# Fitting a helical minibinder to ribosomal protein uL22

The site on bacterial large ribosomal subunit protein uL22 poses a problem of mixed chemistry. Its strands expose aromatic and aliphatic side chains beside arginines and open backbone groups, so a binder must cover greasy surface without stranding polar atoms. Ours is a helical minibinder of 73 residues.

Target sequence: MRKNEADAFSVLRYARVSPKKLLFVVKDLQGKNALEVLEKLKFVRRKSARYLEKVIRSAIANAEHNKNIPADQLFIKSIVIGRGPMYKRWKPAAYGRATPIRRRTSHIFVYLERRLPE

Starting binder: QEPSEEEQKEFDEAMAVFYEAGESGEGDPEGTRIVLEAARRNPEVIEVAQDLYEAANLNTSFLERIKRLLAEE

Backbone model:
């Protein structure tokens, strides 16, 4: 067993949510059971929670498929929020004009580790 | 624009190697091979690894070595 090896990993690139909004949700998820985190996120009414659910589920699937690790033994080692590109969008404004708006994106890195009950 | 299941798996493996090497401050030959192959196929691998290293404040020695190796080719 190598130190620092994550048992499962997934990344979601170009999530259409700002890093700041993700960080507010991510704040206290480190070290917790991944399935328990998913149950908790279901009741968080923010777009950031939906992105986090997607990435965490992908990481669990990677662990189950690639390493045959039961999902209930997976814990969040780390969630890292990287800065993605910024997109320009246009929305309708008064007098038939369009107003430019900037939308930030994020990369979401999820690292899971197996912890055996002891 | 969405990667195939195989492309996403390769990307995930490369990021795992980068994360582990950035935490320890060292990589190994197998990890080096994995990230080089992934980066050759998809230049985003390096760009996203840089974002990961900045966001997690990881030790850059492995990432810089990989960038140097790619530049030598």
């Amino acid at each position: 067993m190598r130190k620092n090896e994550a048992d499962a990993f997934s990344v979601l690139r170009y999530a259409r949510v700002s890093p700041k909004k993700l960080l507010f949700v991510v704040k206290d998820l480190q070290g917790k059971n991944a399935l328990e985190v998913l149950e908790k996120l279901k009741f968080v009414r923010r777009k950031s929670a939906r992105y986090l659910e997607k990435v965490i589920r992908s990481a669990i699937a990677n662990a189950e498929h690639n390493k045959n690790i039961p999902a209930d033994q997976l814990f969040i080692k780390s969630i890292v929020i990287g800065r993605g590109p910024m997109y320009k969008r246009w929305k309708p404004a008064a007098y038939g004009r369009a107003t430019p708006i900037r939308r930030r994106t994020s990369h979401i890195f999820v690292y899971l580790e197996r912890r055996l009950p002891e | 624009q969405e990667p195939s299941e195989e492309e996403q798996k390769e990307f995930d493996e490369a990021m795992a190697v980068f994360y582990e090497a950035g935490e320890s401050g060292e990589g190994d030959p197998e990890g080096t091979r994995i990230v080089l192959e992934a980066a050759r196929r998809n230049p985003e691998v390096i760009e996203v690894a840089q974002d990961l290293y900045e966001a997690a404040n990881l030790n850059t020695s492995f990432l810089e070595r990989i960038k140097r190796l790619l530049a030598e080719e």

Every structure and binding verdict here is a prediction from a modelled interface, not a measurement. Each design mutates the best binder so far, the incumbent, and is compared with it. Residues belong to the binder unless marked as the target's.

## Along helix 1

At the start, P3 grazes target R13, Q8 hydrogen-bonds to the target's V11 backbone, K9 brushes target N66, and Y19 rests on target Y111. After P3E/Q8E/K9A/Y19F, does the binder hold the target more or less avidly?

Prediction: Less avidly, it seems, with no reliable pose. Q8E removes a side-chain hydrogen-bond donor and Y19F a hydroxyl, either of which could matter.

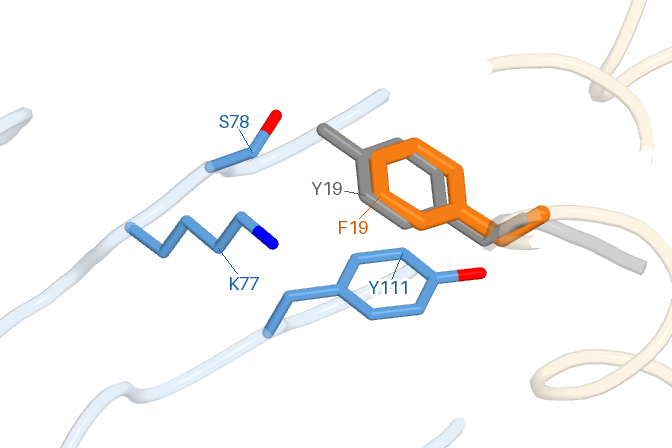
Y19F near target K77, S78 and Y111, with the old side chain gray, the new one orange and target residues blue. These views use one predicted model apiece and draw its polar contacts as dashes; a bond that most other predictions lack is treated as absent in the text.

D12 touches target S10 and hydrogen-bonds to target N62 and the V11 backbone, while E20 lies against the like-charged target E5. How is binding affected by P3E/K9Q/D12N/E20I?

Prediction: Positively, and this becomes the incumbent. E3 forms a salt bridge with target R13, and I20 packs against target E5 and A6, probably relieving repulsion. Q9 still brushes target N66, and N12 keeps only the backbone bond. Y19 gains a hydrogen bond to target S78, while Q8 loses its own.

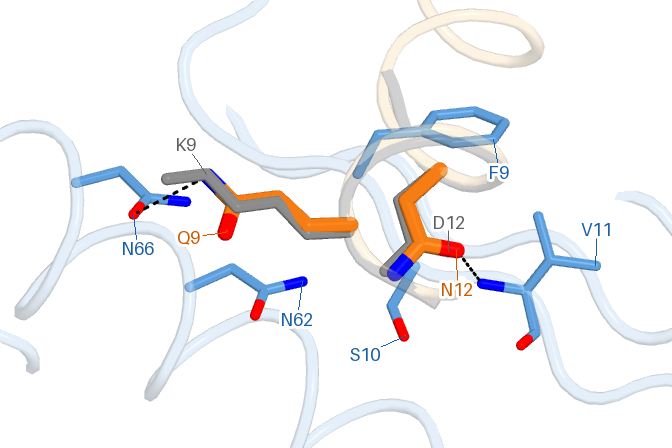
D12N and K9Q near target F9, S10, V11, N62 and N66.

Alongside Q9 and I20, E23 pairs with target K77, while E73 has no steady partner. What would you expect from Q9K/I20K/E23V/E73Q?

Prediction: Expect weaker binding, likely. K9 still skims target N66, K20 moves to target N4, and V23 and Q73 make no lasting contact. The lost salt bridge and nonpolar packing are plausible costs.

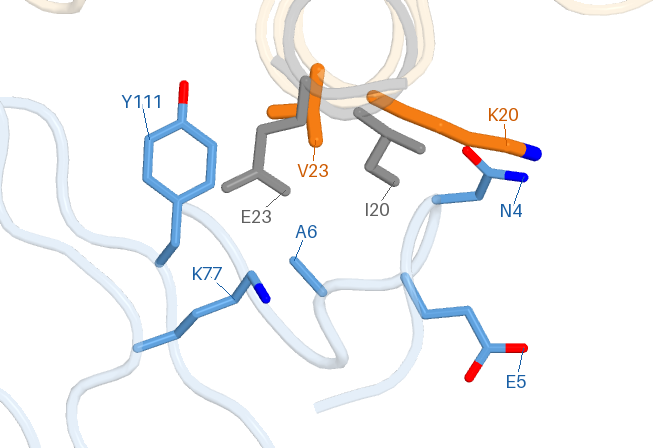
I20K and E23V near target N4, E5, A6, K77 and Y111.

## Around the target's F9, V80 and F109

N12 bonds to the target backbone and A16 sits on target F9. On helix 3, L52 covers target V80 and F109, and A55 skims target V80, I81 and G82. How would N12D/A16G/L52M/A55G change the interaction?

Prediction: It would weaken it greatly. D12 trades the backbone bond for target N62 and F9, G16 hardly reaches target F9, and M52 keeps only target F109. The glycines probably both thin the packing and loosen the helices.

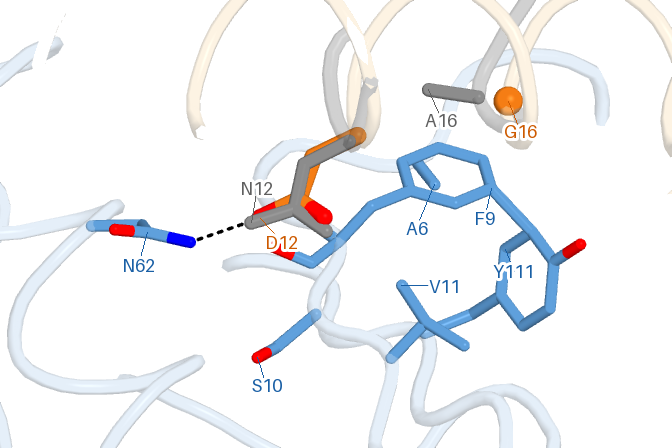
N12D and A16G near target A6, F9, S10, V11, N62 and Y111.

F11 lies on target V11 and R13, I20 on target E5 and A6, and L52 on target V80 and F109. After F11Y/I20V/L52I, is binding more or less avid?

Prediction: Far less avid, it seems, and the complex cannot be placed with confidence. Even these conservative swaps add a hydroxyl and move a branch point, which a snug surface may not accept.

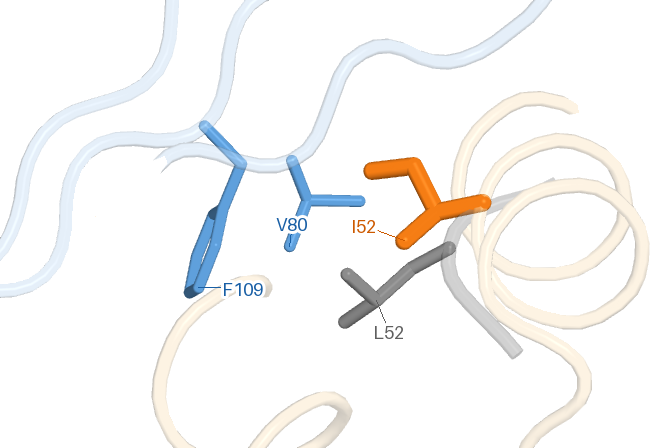
L52I near target V80 and F109.

With F11 and L52 in those same places and Q9 grazing target N66, how is binding affected by Q9S/F11D/L52M?

Prediction: Very negatively, with no dependable pose. Aspartate might pair with an arginine, but it is unlikely to replace a ring's cover of target V11.

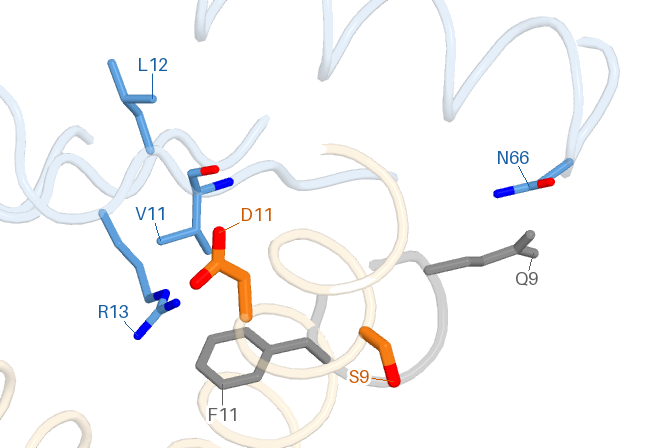
F11D and Q9S near target V11, L12, R13 and N66.

N42, in a loop, brushes target R13, while L52 and A56 share target V80. What would you expect from N42Y/L52I/A56Y?

Prediction: Expect much weaker binding, likely. No convincing complex emerges. Tyrosine may crowd the space that alanine fills, though L52I is again a suspect.

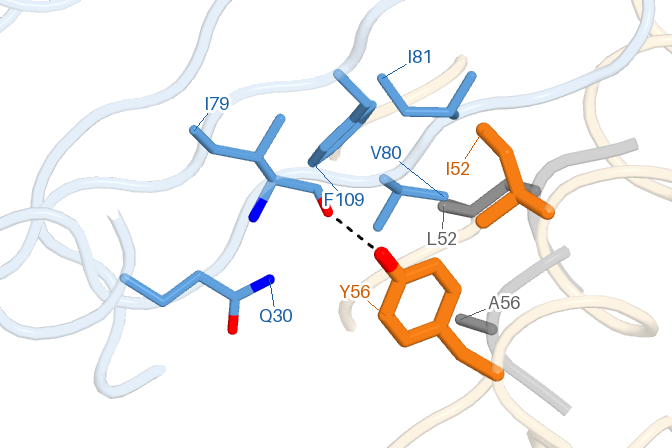
A56Y and L52I near target Q30, I79, V80, I81 and F109.

## Facing the target's F9, V11 and R13

F11 covers target V11 and R13, N12 bonds to the target's V11 backbone, and A16 touches target F9. How would F11K/N12E/A16L change the interaction?

Prediction: It would strengthen it, giving a new incumbent in a shifted pose. L16 spreads over target A6, D7, A8, F9 and Y111, and E12 hydrogen-bonds to target N62 and N66. K11 finds no steady partner, and the E3 salt bridge and Y19 hydrogen bond disappear. The added packing plausibly outweighs these losses.

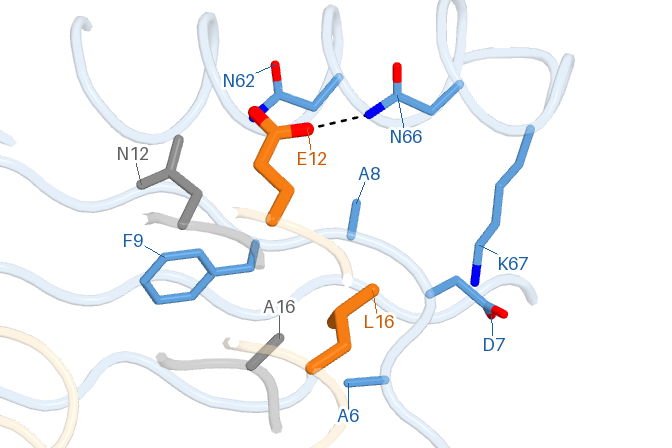
A16L and N12E near target A6, D7, A8, F9, N62, N66 and K67.

Now Q9 rests on target N66, E47 pairs with target R13, V48 leans on that arginine, and L52 meets target V80, F109 and Y111. After Q9R/E47A/V48A/L52F, is binding more or less avid?

Prediction: Far less avid, it seems, with no settled pose. The alanines strip support from target R13, and phenylalanine may fit leucine's place poorly.

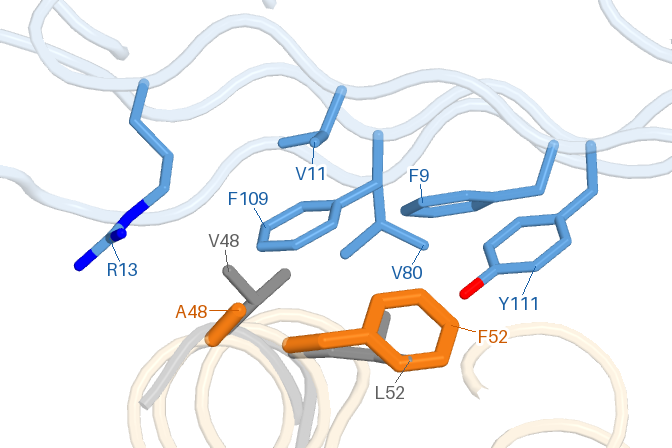
L52F and V48A laid onto the incumbent's pose, near target F9, V11, R13, V80, F109 and Y111.

E12 and L16 hold their new contacts, Y19 touches target A6, K77 and Y111, and D51 pairs with target R13 while resting on target H107. How is binding affected by E12N/L16A/Y19F/D51S?

Prediction: Very negatively. The pose shifts, and N12 and S51 bond to the target backbone at V11 and R83. But A16 keeps only target F9, F19 keeps only target Y111, and K11 sits by the like-charged target R13. Lost packing and repulsion probably dominate.

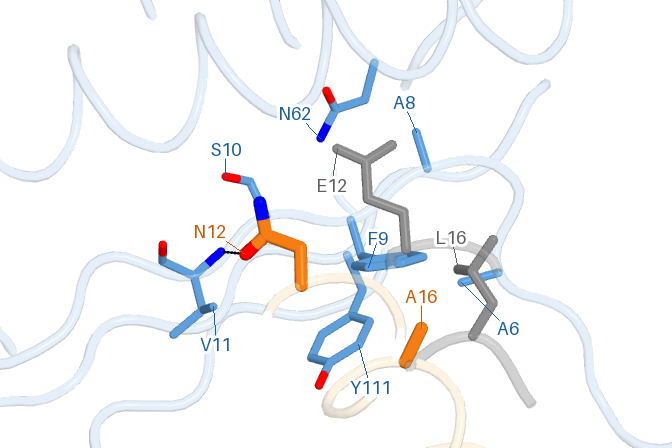
L16A and E12N near target A6, A8, F9, S10, V11, N62 and Y111.

E10 and K11 have no steady partners, while D51 meets target R13 and H107. What would you expect from E10L/K11F/D51S?

Prediction: Expect much weaker binding, likely, with no trustworthy pose. D51S gives up a salt bridge, but the contacts do not settle the cause.

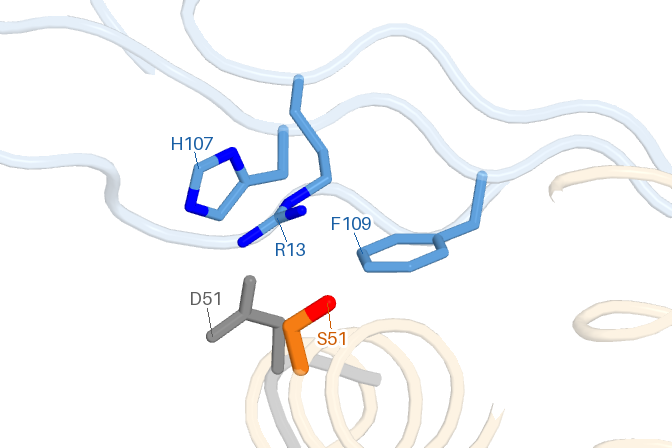
D51S laid onto the incumbent's pose, near target R13, H107 and F109.

## From the target's Y111 to its N62

Y19 lies on target A6, K77 and Y111, E23 grazes target K77, and A55 skims the target's V80 strand and F109. How would Y19H/E23M/A55P change the interaction?

Prediction: It would weaken it severely, leaving the pose uncertain. Proline probably disrupts helix 3, and histidine offers a smaller ring.

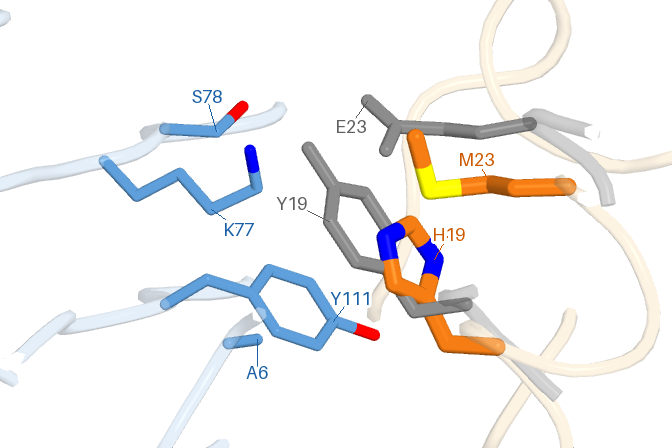
Y19H and E23M laid onto the incumbent's pose, near target A6, K77, S78 and Y111.

K11 and E72 lack steady partners, L16 spans the patch around target F9, and E23 brushes target K77. After K11F/L16A/E23V/E72A, is binding more or less avid?

Prediction: Less avid, it seems. In a shifted pose, F11 regains target V11 and R13, and Q8 bonds to both. However, A16 retains only target F9, again suggesting that leucine's reach matters.

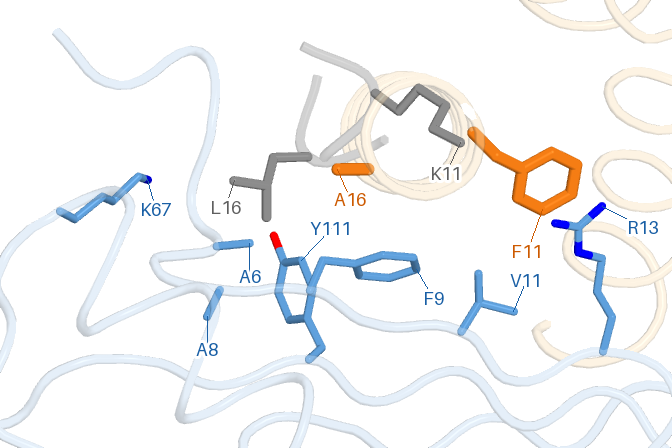
L16A and K11F near target A6, A8, F9, V11, R13, K67 and Y111.

E12 bonds to target N62 and N66, I20 grazes target A6, and L16 and L52 fill their nonpolar patches. How is binding affected by E12S/L16I/I20H/L52A?

Prediction: Very negatively, and no clear pose survives. Serine probably falls short of the asparagines, while alanine may leave a gap over target V80 and F109.

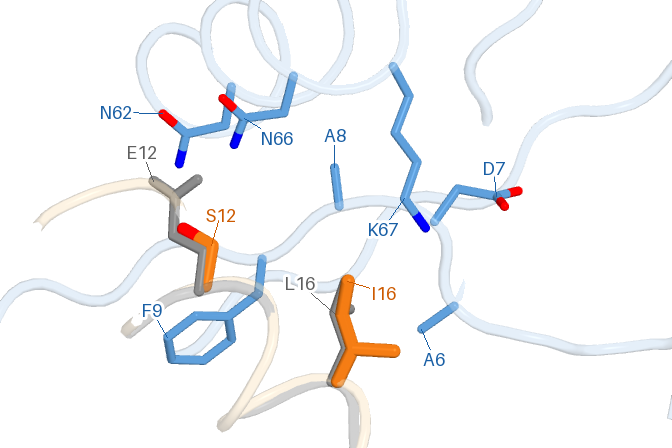
L16I and E12S laid onto the incumbent's pose, near target A6, D7, A8, F9, N62, N66 and K67.

E5 brushes target H65, L16 covers target F9 and its neighbors, and V48 leans on target R13. What would you expect from E5S/L16I/V48Q?

Prediction: Expect much weaker binding, likely, as the model finds no firm placement. Isoleucine branches closer to the backbone than leucine and may fit differently, while glutamine makes a nonpolar contact polar.

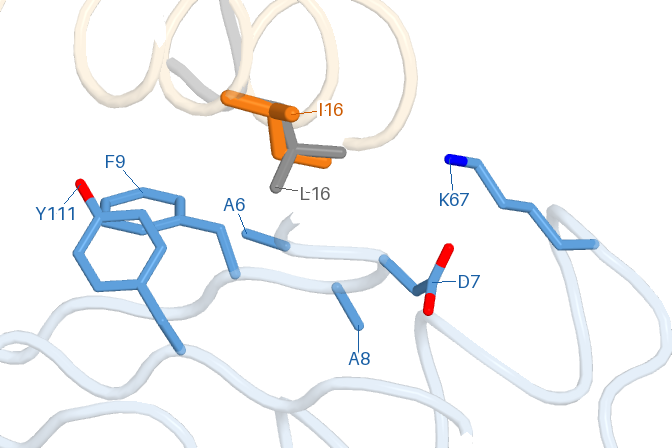
L16I laid onto the incumbent's pose, near target A6, D7, A8, F9, K67 and Y111.

E12 holds the target's asparagines, E13 skims target K67, M15 rests on target F9, and Y19 reaches target A6, K77 and Y111. How would E12Q/E13Q/M15R/Y19L change the interaction?

Prediction: It would weaken it greatly, with no credible pose. Burying arginine's charge and losing tyrosine's ring could both be costly.

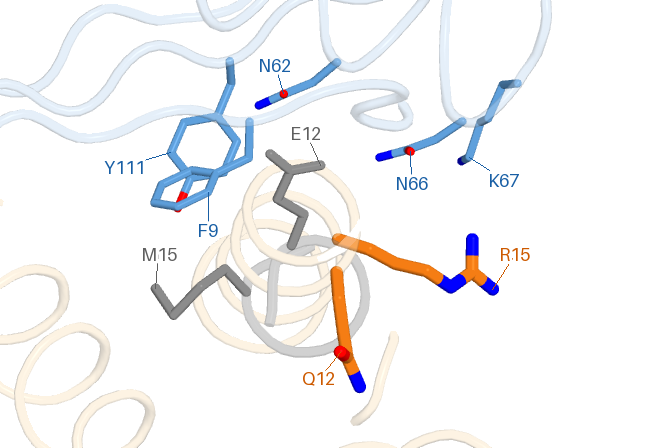
E12Q and M15R laid onto the incumbent's pose, near target F9, N62, N66, K67 and Y111.

E10 has no steady partner, E12 bonds to target N62 and N66, and D51 meets target R13 and H107. After E10L/E12N/D51E, is binding more or less avid?

Prediction: Far less avid, it seems, and the pose is unresolved. The contacts offer no clear reason, though both designs carrying E10L fare badly.

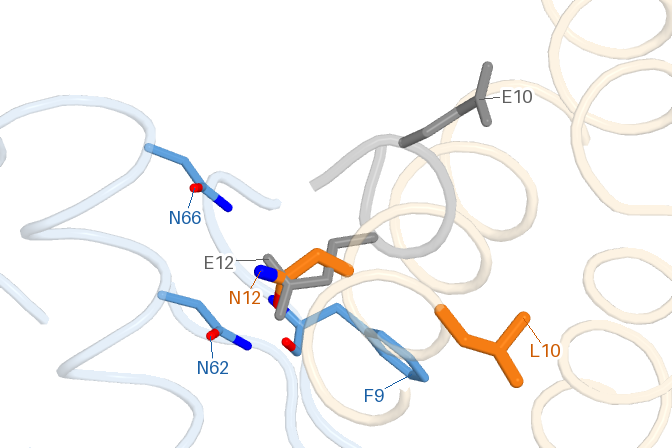
E12N and E10L laid onto the incumbent's pose, near target F9, N62 and N66.

E5 grazes target H65, Q9 rests on target N66, L16 covers the target's F9 patch, and A55 skims the target's V80 strand. How is binding affected by E5K/Q9V/L16V/A55E?

Prediction: Very negatively, without a reliable complex. Valine has less reach than leucine, and glutamate may force charge into a close, nonpolar spot.

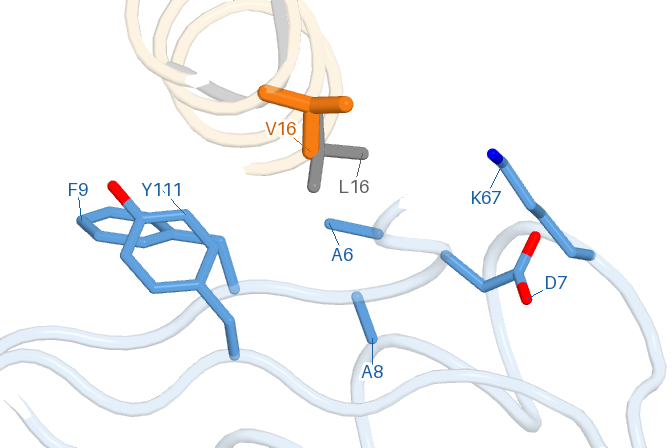
L16V laid onto the incumbent's pose, near target A6, D7, A8, F9, K67 and Y111.

K11 makes no lasting contact, E12 bonds to target N62 and N66, and D51 meets target R13 and H107. What would you expect from K11F/E12N/D51S?

Prediction: Expect stronger binding, probably, and a new incumbent. The pose shifts, F11 covers target V11 and R13, and N12 and S51 bond to the target backbone at V11 and R83. E3 and E44 pair with target R13, and Y19 regains target S78. Each mutation has appeared in a losing design, so the gain likely depends on their combination, with L16 and Y19 intact.

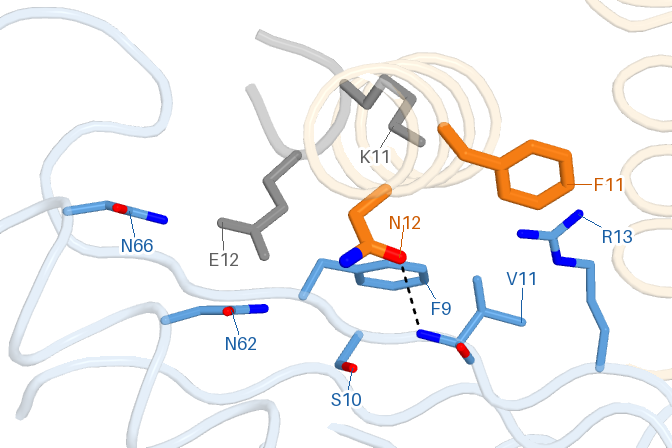
E12N and K11F near target F9, S10, V11, R13, N62 and N66.

## The whole interface

This last design is the best overall. It differs from the start by P3E/K9Q/D12N/A16L/E20I/D51S and is predicted to bind far better, with a confidently modelled interface.

Final binder: QEESEEEQQEFNEAMLVFYIAGESGEGDPEGTRIVLEAARRNPEVIEVAQSLYEAANLNTSFLERIKRLLAEE

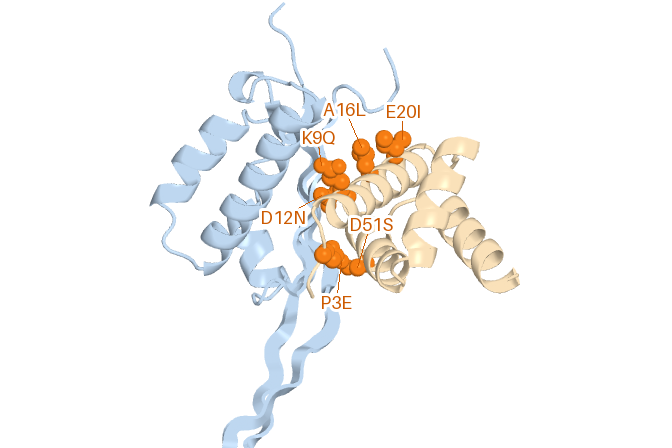
The final complex, with the target pale blue, the binder pale orange and side chains that differ from the start as orange spheres.

The predictions favor a nonpolar core: M15, L16 and Y19 around target F9 and Y111, F11 on target V11 and R13, and V48, L52 and A56 across target H107, F109 and V80. Around it, they favor short, neutral hydrogen-bonding side chains at 12 and 51 for the target's backbone, tyrosine's hydroxyl for target S78, acids at 3 and 44 for target R13, and an uncharged residue at 20.

They disfavor shrinking or reshaping L16, replacing Y19 or L52, adding bulk at 56, and putting glycine, proline or charge at 55. Because mutations always come in groups here, these preferences are inferred from patterns, and none is established alone.